The binder covered a patch of a CHY-type domain-containing protein from Hymenobacter montanus, made up of two helical stretches, a loop rich in small nonpolar residues and the C-terminal end of the chain. All structures and effects described here came from a structural model and remain plausible predictions, untested by experiment.

Target sequence: MTCYGTGVNARTQCAHYHSERDIIAIKFKCCDTFYACIQCHNEAVAHAPVVWSKTERQTEAILCGNCHSTLRIADYFAADNACPVCQAAFNPGCANHYPLYFEM

Starting minibinder, 86 residues: QYLLYMLANQIIWYAEQYRRGRQLSEDERRNVRYMIRVHEELYQQHQQQQRQQGQQHQGQQQQERRLREDHRIVREFKRILEEEEQ

A model of the two together, with the target as the first chain:
């Protein structure tokens, strides 16, 4: 899976978020493309991002930057800040920004 | 607060498209109505926190002016969208 973004690396870390646990990319519904974060999306495109609705949580819209598995949004929410496939730790601070990506 | 700024920027982008005559699609209208709802909830939470903590710094005053102006734009666009639904 290809992840786009400003200065993005193979672990899906970008110029905006590059800590050890910043290893999640999100597929944006509006363009069907994985970006490392919303700022990466907004710098690359001219349209506004569209959130995933509450009825779309079975969509595989999360990419783990450690193992490159895709995850369903619902599985990501349930995983308690770790990848359910490879057990890599995710940044729990991402939850503060969920309303920018997902209808809550 | 970062989330408030990001939501407002997205809503203002839709408002500018609308002002320039672009018709928003049903999906875009649904998305911006969602953004407005979340922005209003977070803005009210922010205002309550400010009353409890008080205003303390010049930098915070500039941020508060930006947030108030963004909120006025969001409210006006909400009113416009609601009138079209009537």
């Amino acid at each position: 899976m290809t992840c786009y973004g400003t200065g993005v690396n193979a672990r899906t870390q970008c110029a905006h978020y590059h800590s050890e646990r910043d290893i999640i990319a999100i597929k944006f519904k509006c363009c069907d493309t994985f970006y490392a974060c919303i700022q990466c999306h907004n710098e690359a495109v001219a349209h506004a991002p569209v959130v995933w609705s509450k009825t779309e949580r079975q969509t595989e819209a999360i990419l783990c930057g450690n193992c490159h598995s895709t995850l369903r949004i619902a599985d990501y929410f349930a995983a308690d800040n770790a990848c359910p496939v490879c057990q890599a730790a995710f940044n729990p601070g991402c939850a503060n920004h969920y309303p920018l990506y997902f209808e809550m | 607060q970062y989330l408030l700024y990001m939501l407002a920027n997205q809503i203002i982008w839709y408002a500018e498209q609308y002002r320039r005559g672009r018709q928003l699609s049903e999906d875009e209208r649904r998305n911006v109505r969602y953004m407005i709802r979340v922005h209003e909830e977070l803005y009210q939470q922010h205002q309550q926190q400010q009353r409890q903590q008080g205003q303390q710094h010049q930098g915070q005053q500039q941020q508060e002016r930006r947030l108030r102006e963004d909120h006025r734009i969001v409210r006006e666009f909400k009113r416009i969208l609601e009138e079209e639904e009537q």

The binder's first helix ran from the target's helical residues Ile38, Gln39, His97, Pro99 and Leu100 to the loop at His47 to Pro49. Its second helix met that loop from Pro49 to Val51, along with Pro99 and the tail, Phe102 to Met104. Each design changed one binder residue in the current lead, initially the starting sequence, and was compared with it.

## Design 1: Tyr34Gln

Tyr34Gln, in the second helix, was predicted to weaken binding greatly. The tyrosine had rested against the target's Val51 and Glu103 and hydrogen-bonded to the backbone of Pro99, Phe102 and Met104. With glutamine, the binder could not be placed reliably, suggesting that a shorter, flexible polar group could not replace the ring and its hydroxyl.

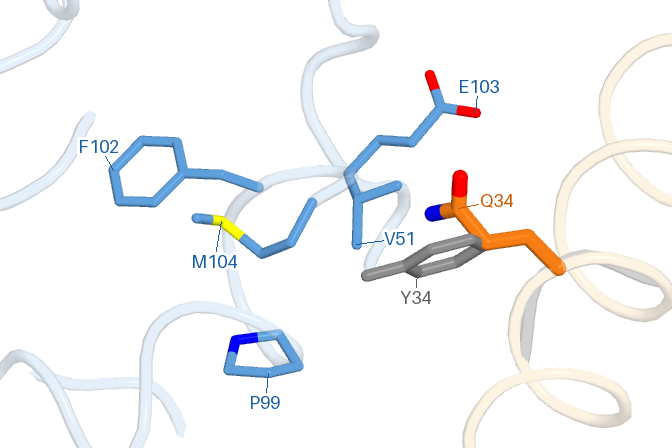
Tyr34Gln laid onto the earlier design's pose, with the old side chain gray, the new one orange, and target residues including Val51, Pro99 and Glu103 blue. The close-ups each come from a single predicted structure, whose polar contacts are dashed; a bond that most other predictions lack is treated as absent in the text.

## Design 2: Val38Tyr

A turn further along, Val38Tyr was predicted to be severely damaging. Valine had only grazed the target's Pro99, and the variant had no dependable binding arrangement. That slight contact did little to explain the result, though the larger ring may have lacked room.

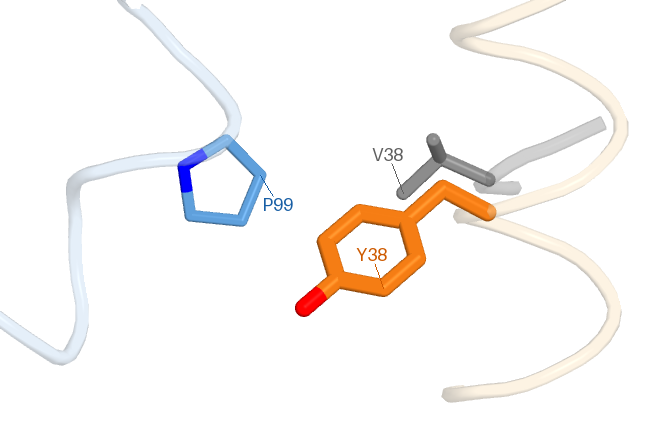
Val38Tyr beside the target's Pro99.

## Design 3: Met35Tyr

Met35Tyr, also in the second helix, was predicted to be tolerated. Methionine had brushed the target's Pro49, whereas tyrosine lay against Val51 and Leu100 and hydrogen-bonded to the Leu100 backbone. Binder Tyr2 gained a hydrogen bond to target Tyr17, and binder Met6 traded target Ile38 for Gln39. The added contacts brought no net benefit, and the change was not kept.

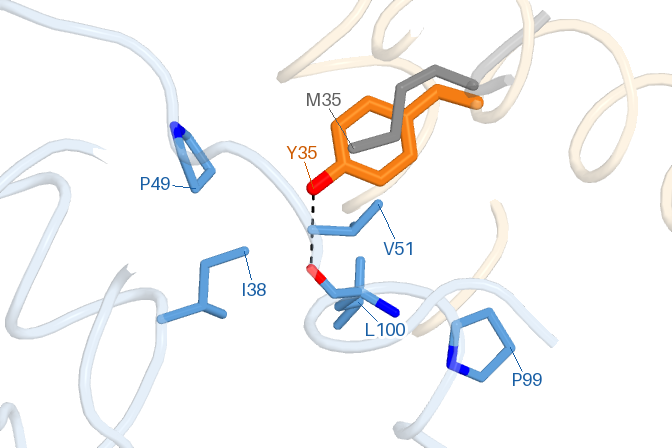
Met35Tyr with the target's Pro49, Val51 and Leu100.

## Design 4: Tyr34Arg

Predicted binding weakened sharply with Tyr34Arg. The model found no trustworthy placement for the binder. Arginine offers length and hydrogen-bond donors, but its flexible, charged chain probably could not reproduce the ring's fit against the target's Val51 and tail, even with acidic Glu103 nearby.

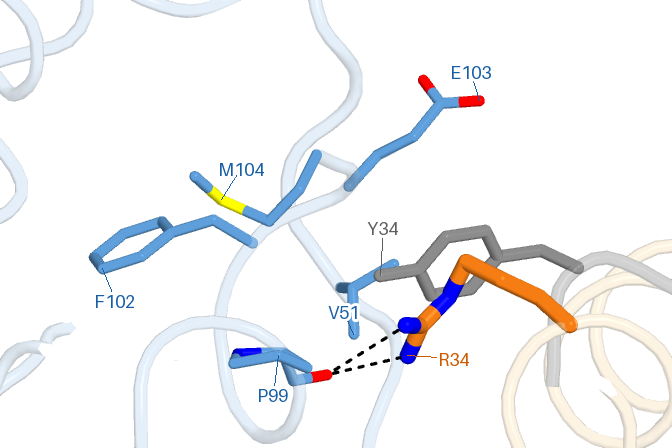
Tyr34Arg with the target's Val51, Pro99 and Glu103.

## Design 5: Leu7Gln

In the first helix, Leu7Gln was predicted to be highly damaging. Leucine had made a hydrophobic contact with the target's Leu100, and without it the binder's position became uncertain. A polar amide was presumably costly to bury against that nonpolar side chain.

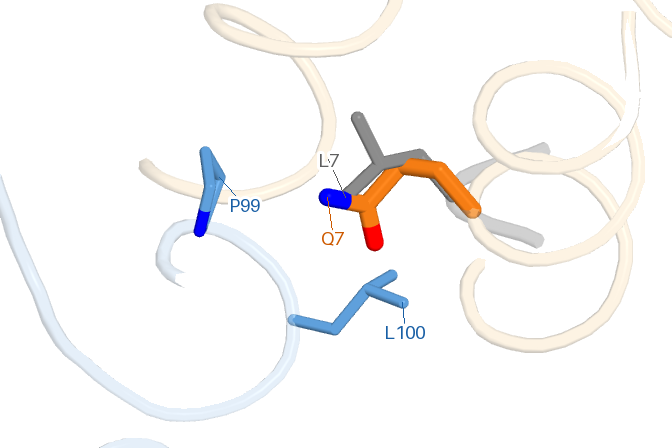
Leu7Gln near the target's Pro99 and Leu100.

## Design 6: Tyr2Lys

Tyr2Lys, at the start of the first helix, was predicted to weaken binding substantially. Tyrosine had hydrogen-bonded to the target's Gln39 and leaned on both Gln39 and His97; lysine merely skimmed Tyr17 and His97. Binder Met6 also lost target Ile38, and binder Tyr34 its bond to target Pro99, so the ring may have helped seat the wider interface.

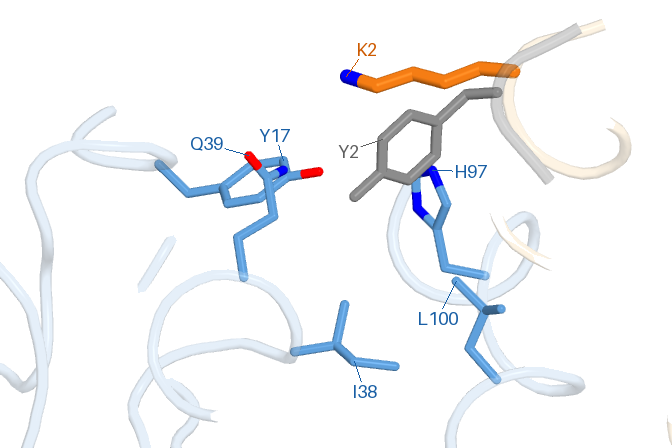
Tyr2Lys with the target's Tyr17, Gln39 and His97.

## Design 7: Tyr34Phe

The model predicted that Tyr34Phe would weaken binding. The ring still sat among the target's Val51, Pro99, Phe102 and Glu103, but the hydrogen bonds to the backbone disappeared. Since only the hydroxyl had been removed, those bonds likely supplied something that aromatic contact alone could not.

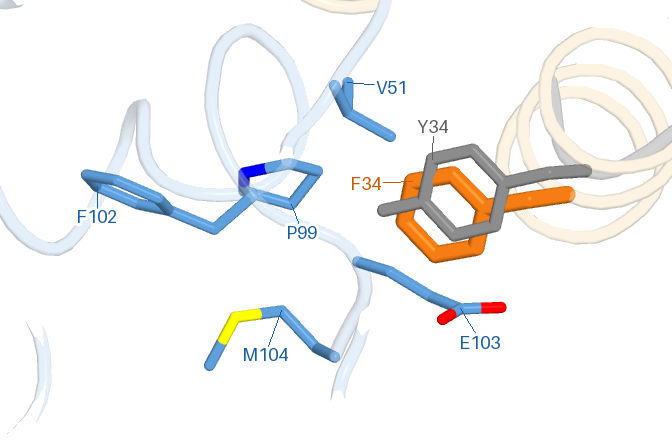
Tyr34Phe among the target's Val51, Pro99, Phe102 and Glu103.

## Design 8: Leu3Ala

Leu3Ala, in the first helix, was predicted to be very damaging. Leucine had covered the target's Pro99 and Leu100, while alanine scarcely reached Leu100. Although alanine suits a helix, its methyl group was apparently too small for this hydrophobic patch.

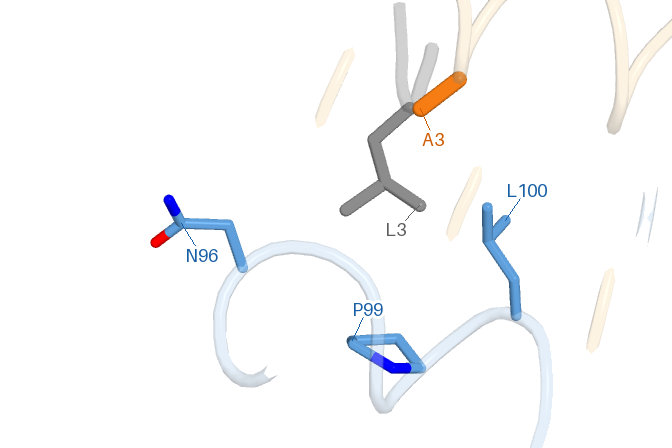
Leu3Ala near the target's Asn96, Pro99 and Leu100.

## Design 9: Met6Phe

With Met6Phe, a turn along the same helix, binding was predicted to weaken drastically. Methionine had bridged the target's Ile38 and Leu100, and phenylalanine yielded no convincing complex. Both are hydrophobic, so shape was the likelier problem: a slender chain can bend into spaces that exclude a rigid ring.

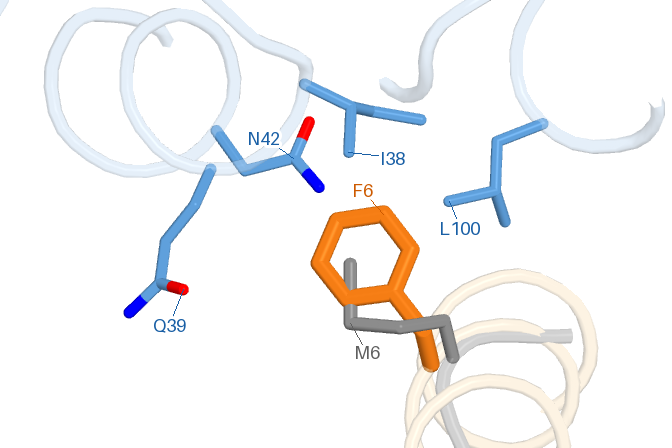
Met6Phe with the target's Ile38, Gln39, Asn42 and Leu100.

## Design 10: Leu3Asp

Leu3Asp was predicted to do severe damage. Leucine's contact with the target's Pro99 and Leu100 gave way to an unresolved binding position. Aspartate, like alanine, removed nonpolar bulk, and it probably added the cost of stripping water from a charge.

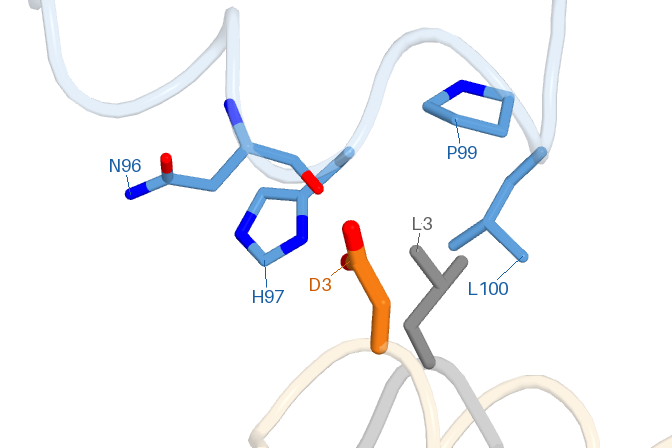
Leu3Asp near the target's His97, Pro99 and Leu100.

## Design 11: Tyr14Phe

Tyr14Phe, late in the first helix, was predicted to strengthen binding, and this design became the current lead. Either ring contacted the target's Ala48, while binder Tyr34 gained contact with target Pro99 and Phe102. The hydroxyl at position 14 had formed no hydrogen bond with the target, so a plain ring may have better suited the nonpolar alanine.

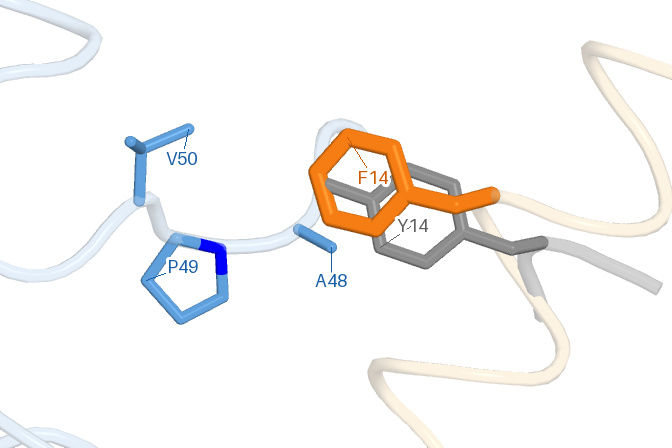
Tyr14Phe beside the target's Ala48, Pro49 and Val50.

## Design 12: Tyr34Phe

Repeated in the current lead, Tyr34Phe was predicted to be severely damaging. Tyrosine had nestled among the target's Val51, Pro99, Phe102 and Glu103 with its backbone hydrogen bonds intact; the variant could not be positioned with confidence. This again pointed to the hydroxyl, although the contacts did not explain why the penalty exceeded that in design 7.

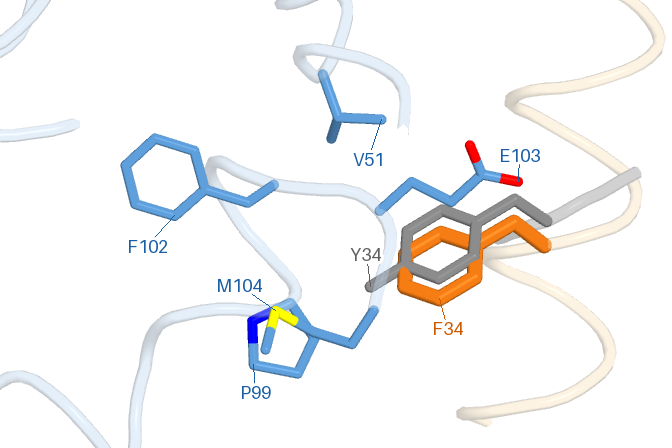
Tyr34Phe with the target's Pro99, Phe102 and Met104.

## Design 13: Gln10Ala

Gln10Ala, midway along the first helix, was predicted to be advantageous and joined Tyr14Phe in the current lead. Alanine preserved glutamine's contact with the target's Pro49. Binder Tyr2 and Leu3 gained contact with target Leu100 and His97, respectively, while binder Tyr34 no longer rested on target Pro99 but still bonded to its backbone. A small, helix-favoring residue may have let the first helix settle more closely.

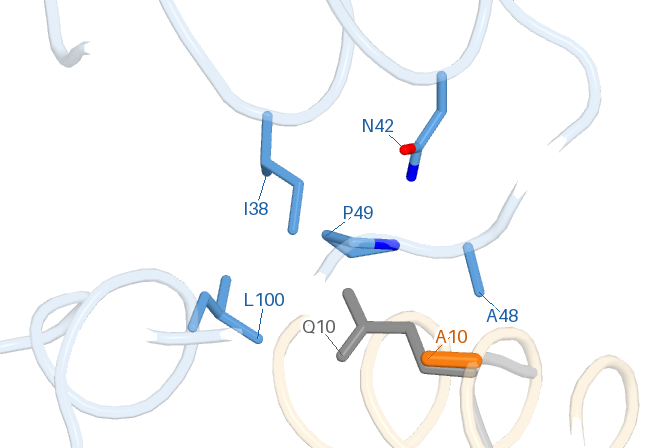
Gln10Ala with the target's Asn42, Ala48 and Pro49.

## Design 14: Asn31Gln

In the second helix, Asn31Gln was predicted to weaken binding greatly. Asparagine had touched the target's Val50 and hydrogen-bonded to the backbone of Pro49 and Val51. Glutamine contacted both valines and kept the Val51 bond, but lost the one to Pro49. Binder Arg30 and Tyr34 also stopped resting on target Ser53 and Phe102, respectively. The extra methylene probably pushed the amide out of register with the loop.

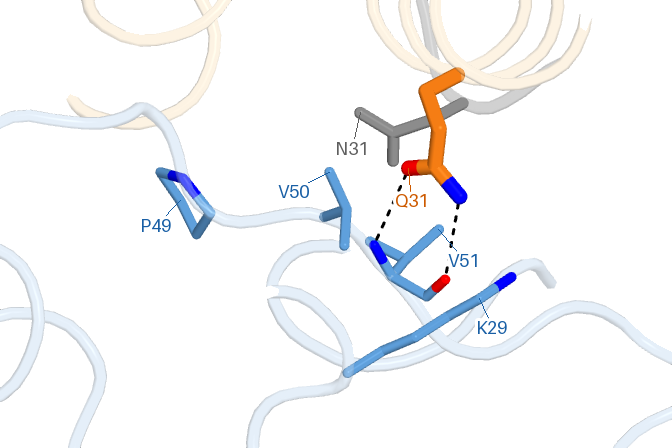
Asn31Gln beside the target's Pro49, Val50 and Val51.

## Design 15: Phe14Tyr

The reversion Phe14Tyr was predicted to be damaging. The ring still met the target's Ala48, but binder Arg30 no longer lay against target Ser53, nor binder Tyr34 against target Phe102. As in design 11, the predictions preferred phenylalanine, perhaps because the hydroxyl subtly altered how the binder sat.

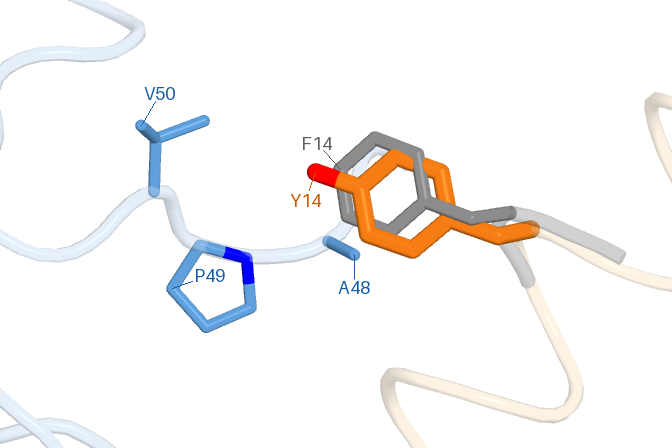
Phe14Tyr beside the target's Ala48, Pro49 and Val50.

## Design 16: Ala10Trp

A large weakening of binding was predicted for Ala10Trp. Where alanine had met only the target's Pro49, tryptophan spread across Ala46 to Pro49, and binder Tyr34 and Val38 gained contact with target Pro99. However, binder Tyr2 lost its hydrogen bond to target Gln39 and its contacts with His97 and Leu100. The bulky ring may have levered the start of the helix away.

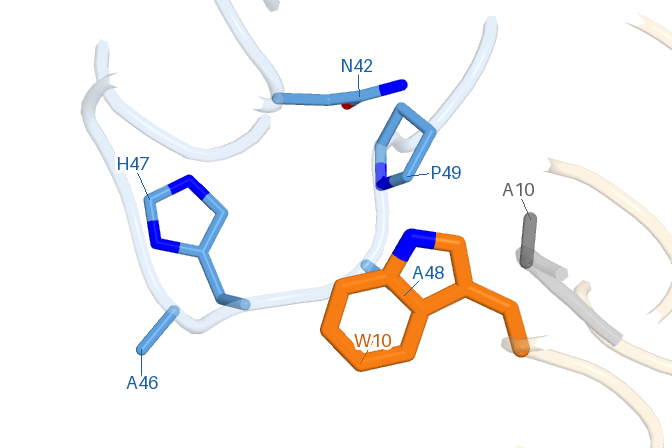
Ala10Trp with the target's Ala46, His47, Ala48 and Pro49.

## Design 17: Asn31Met

Asn31Met was predicted to be strongly damaging. Methionine lay along the target's Val50, Val51 and Ser53 but made none of asparagine's hydrogen bonds to the loop backbone. Binder Arg30 lost target Ser53, and binder Tyr34 its bond to target Pro99. Together with design 14, this suggested that the position needed an amide at a particular reach.

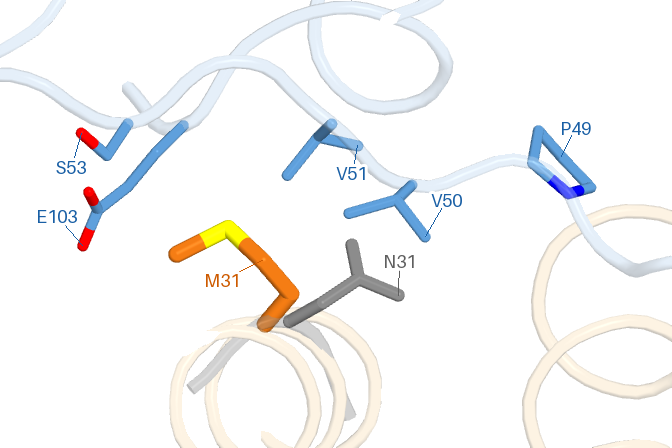
Asn31Met with the target's Pro49, Val50, Val51 and Ser53.

## Design 18: Tyr34Trp

Enlarging the ring through Tyr34Trp was predicted to weaken binding sharply. Tryptophan added close contact with the target's Pro99 and Met104 and retained the hydrogen bond to the Pro99 backbone, but lost those to Phe102 and Met104. Binder Val38 gained contact with target Pro99, while binder Tyr2 and Leu3 lost target Leu100 and His97, respectively. A broader surface apparently could not compensate for tyrosine's hydrogen-bond geometry.

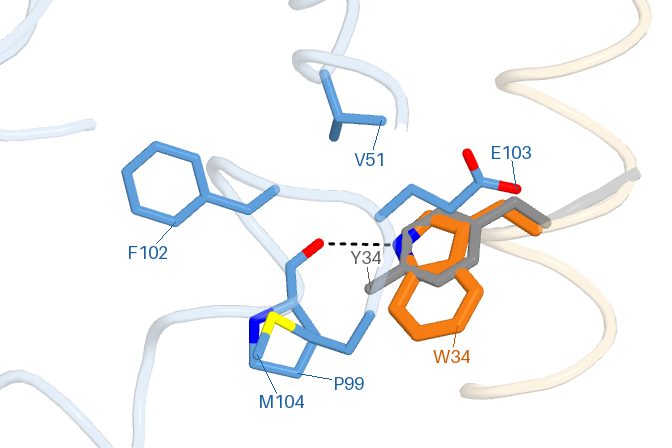
Tyr34Trp among the target's Val51, Pro99, Phe102, Glu103 and Met104.

## Design 19: Met35Leu

Met35Leu was predicted to weaken binding. In the current lead, methionine rested against the target's Pro49; leucine made only glancing contact with Val51 and Pro99, and binder Tyr2 lost target Leu100. Given that tyrosine had been tolerated here earlier, the shorter, branched leucine may have lacked the necessary reach.

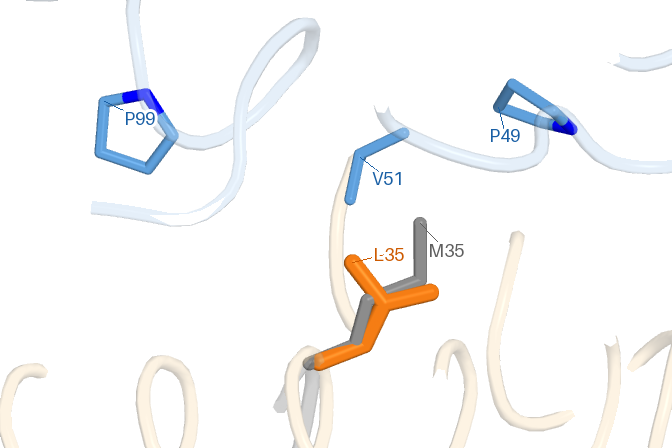
Met35Leu near the target's Pro49, Val51 and Pro99.

## The resulting binder and the target's preferences

Design 13, carrying Tyr14Phe and Gln10Ala, was the best overall. Its interface was modelled with confidence, and it was predicted to bind far better than the starting minibinder.

Final sequence: QYLLYMLANAIIWFAEQYRRGRQLSEDERRNVRYMIRVHEELYQQHQQQQRQQGQQHQGQQQQERRLREDHRIVREFKRILEEEEQ

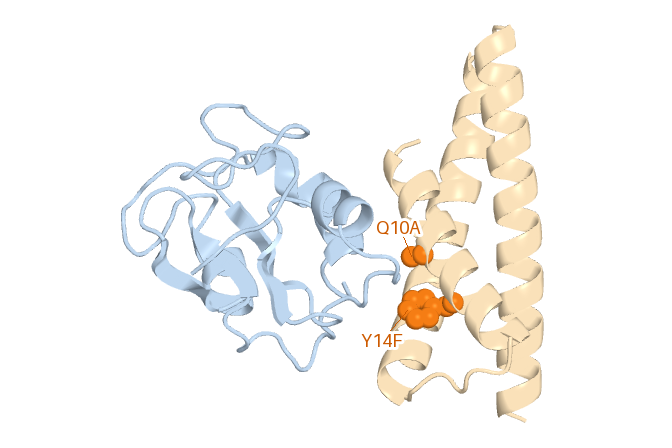
The whole final complex, with the target pale blue, the binder pale orange and the side chains changed by Gln10Ala and Tyr14Phe as orange spheres.

The predictions favored precise hydrogen bonds from the binder's second helix to the target's backbone: Tyr34 to Pro99, Phe102 and Met104, and Asn31 to Pro49 and Val51. Even close chemical relatives were damaging at these binder positions. Nearby, position 35 suited methionine or tyrosine, and position 38 valine over tyrosine.

On the first helix, they favored Tyr2 against the target's Gln39 and His97, and the nonpolar chains of Leu3, Met6 and Leu7 around the target's Leu100. Facing the target's Pro49 and Ala48, a small residue at binder position 10 and a ring without a hydroxyl at 14 fared best. Binder Trp13 also lay along this loop, and binder Asp27 and Arg30 formed salt bridges with target Lys29 and Glu103, though Asp27 sat near the target's like-charged Glu56. These binder residues were never varied, so their importance remained unknown.

The predictions argued against small or charged residues at binder position 3, a polar one at 7, lysine at 2, leucine at 35 and bulky rings at 6, 10 and 38. Above all, they disfavored gaining contact surface at the expense of the hydrogen bonds made by the binder's Tyr2, Asn31 and Tyr34.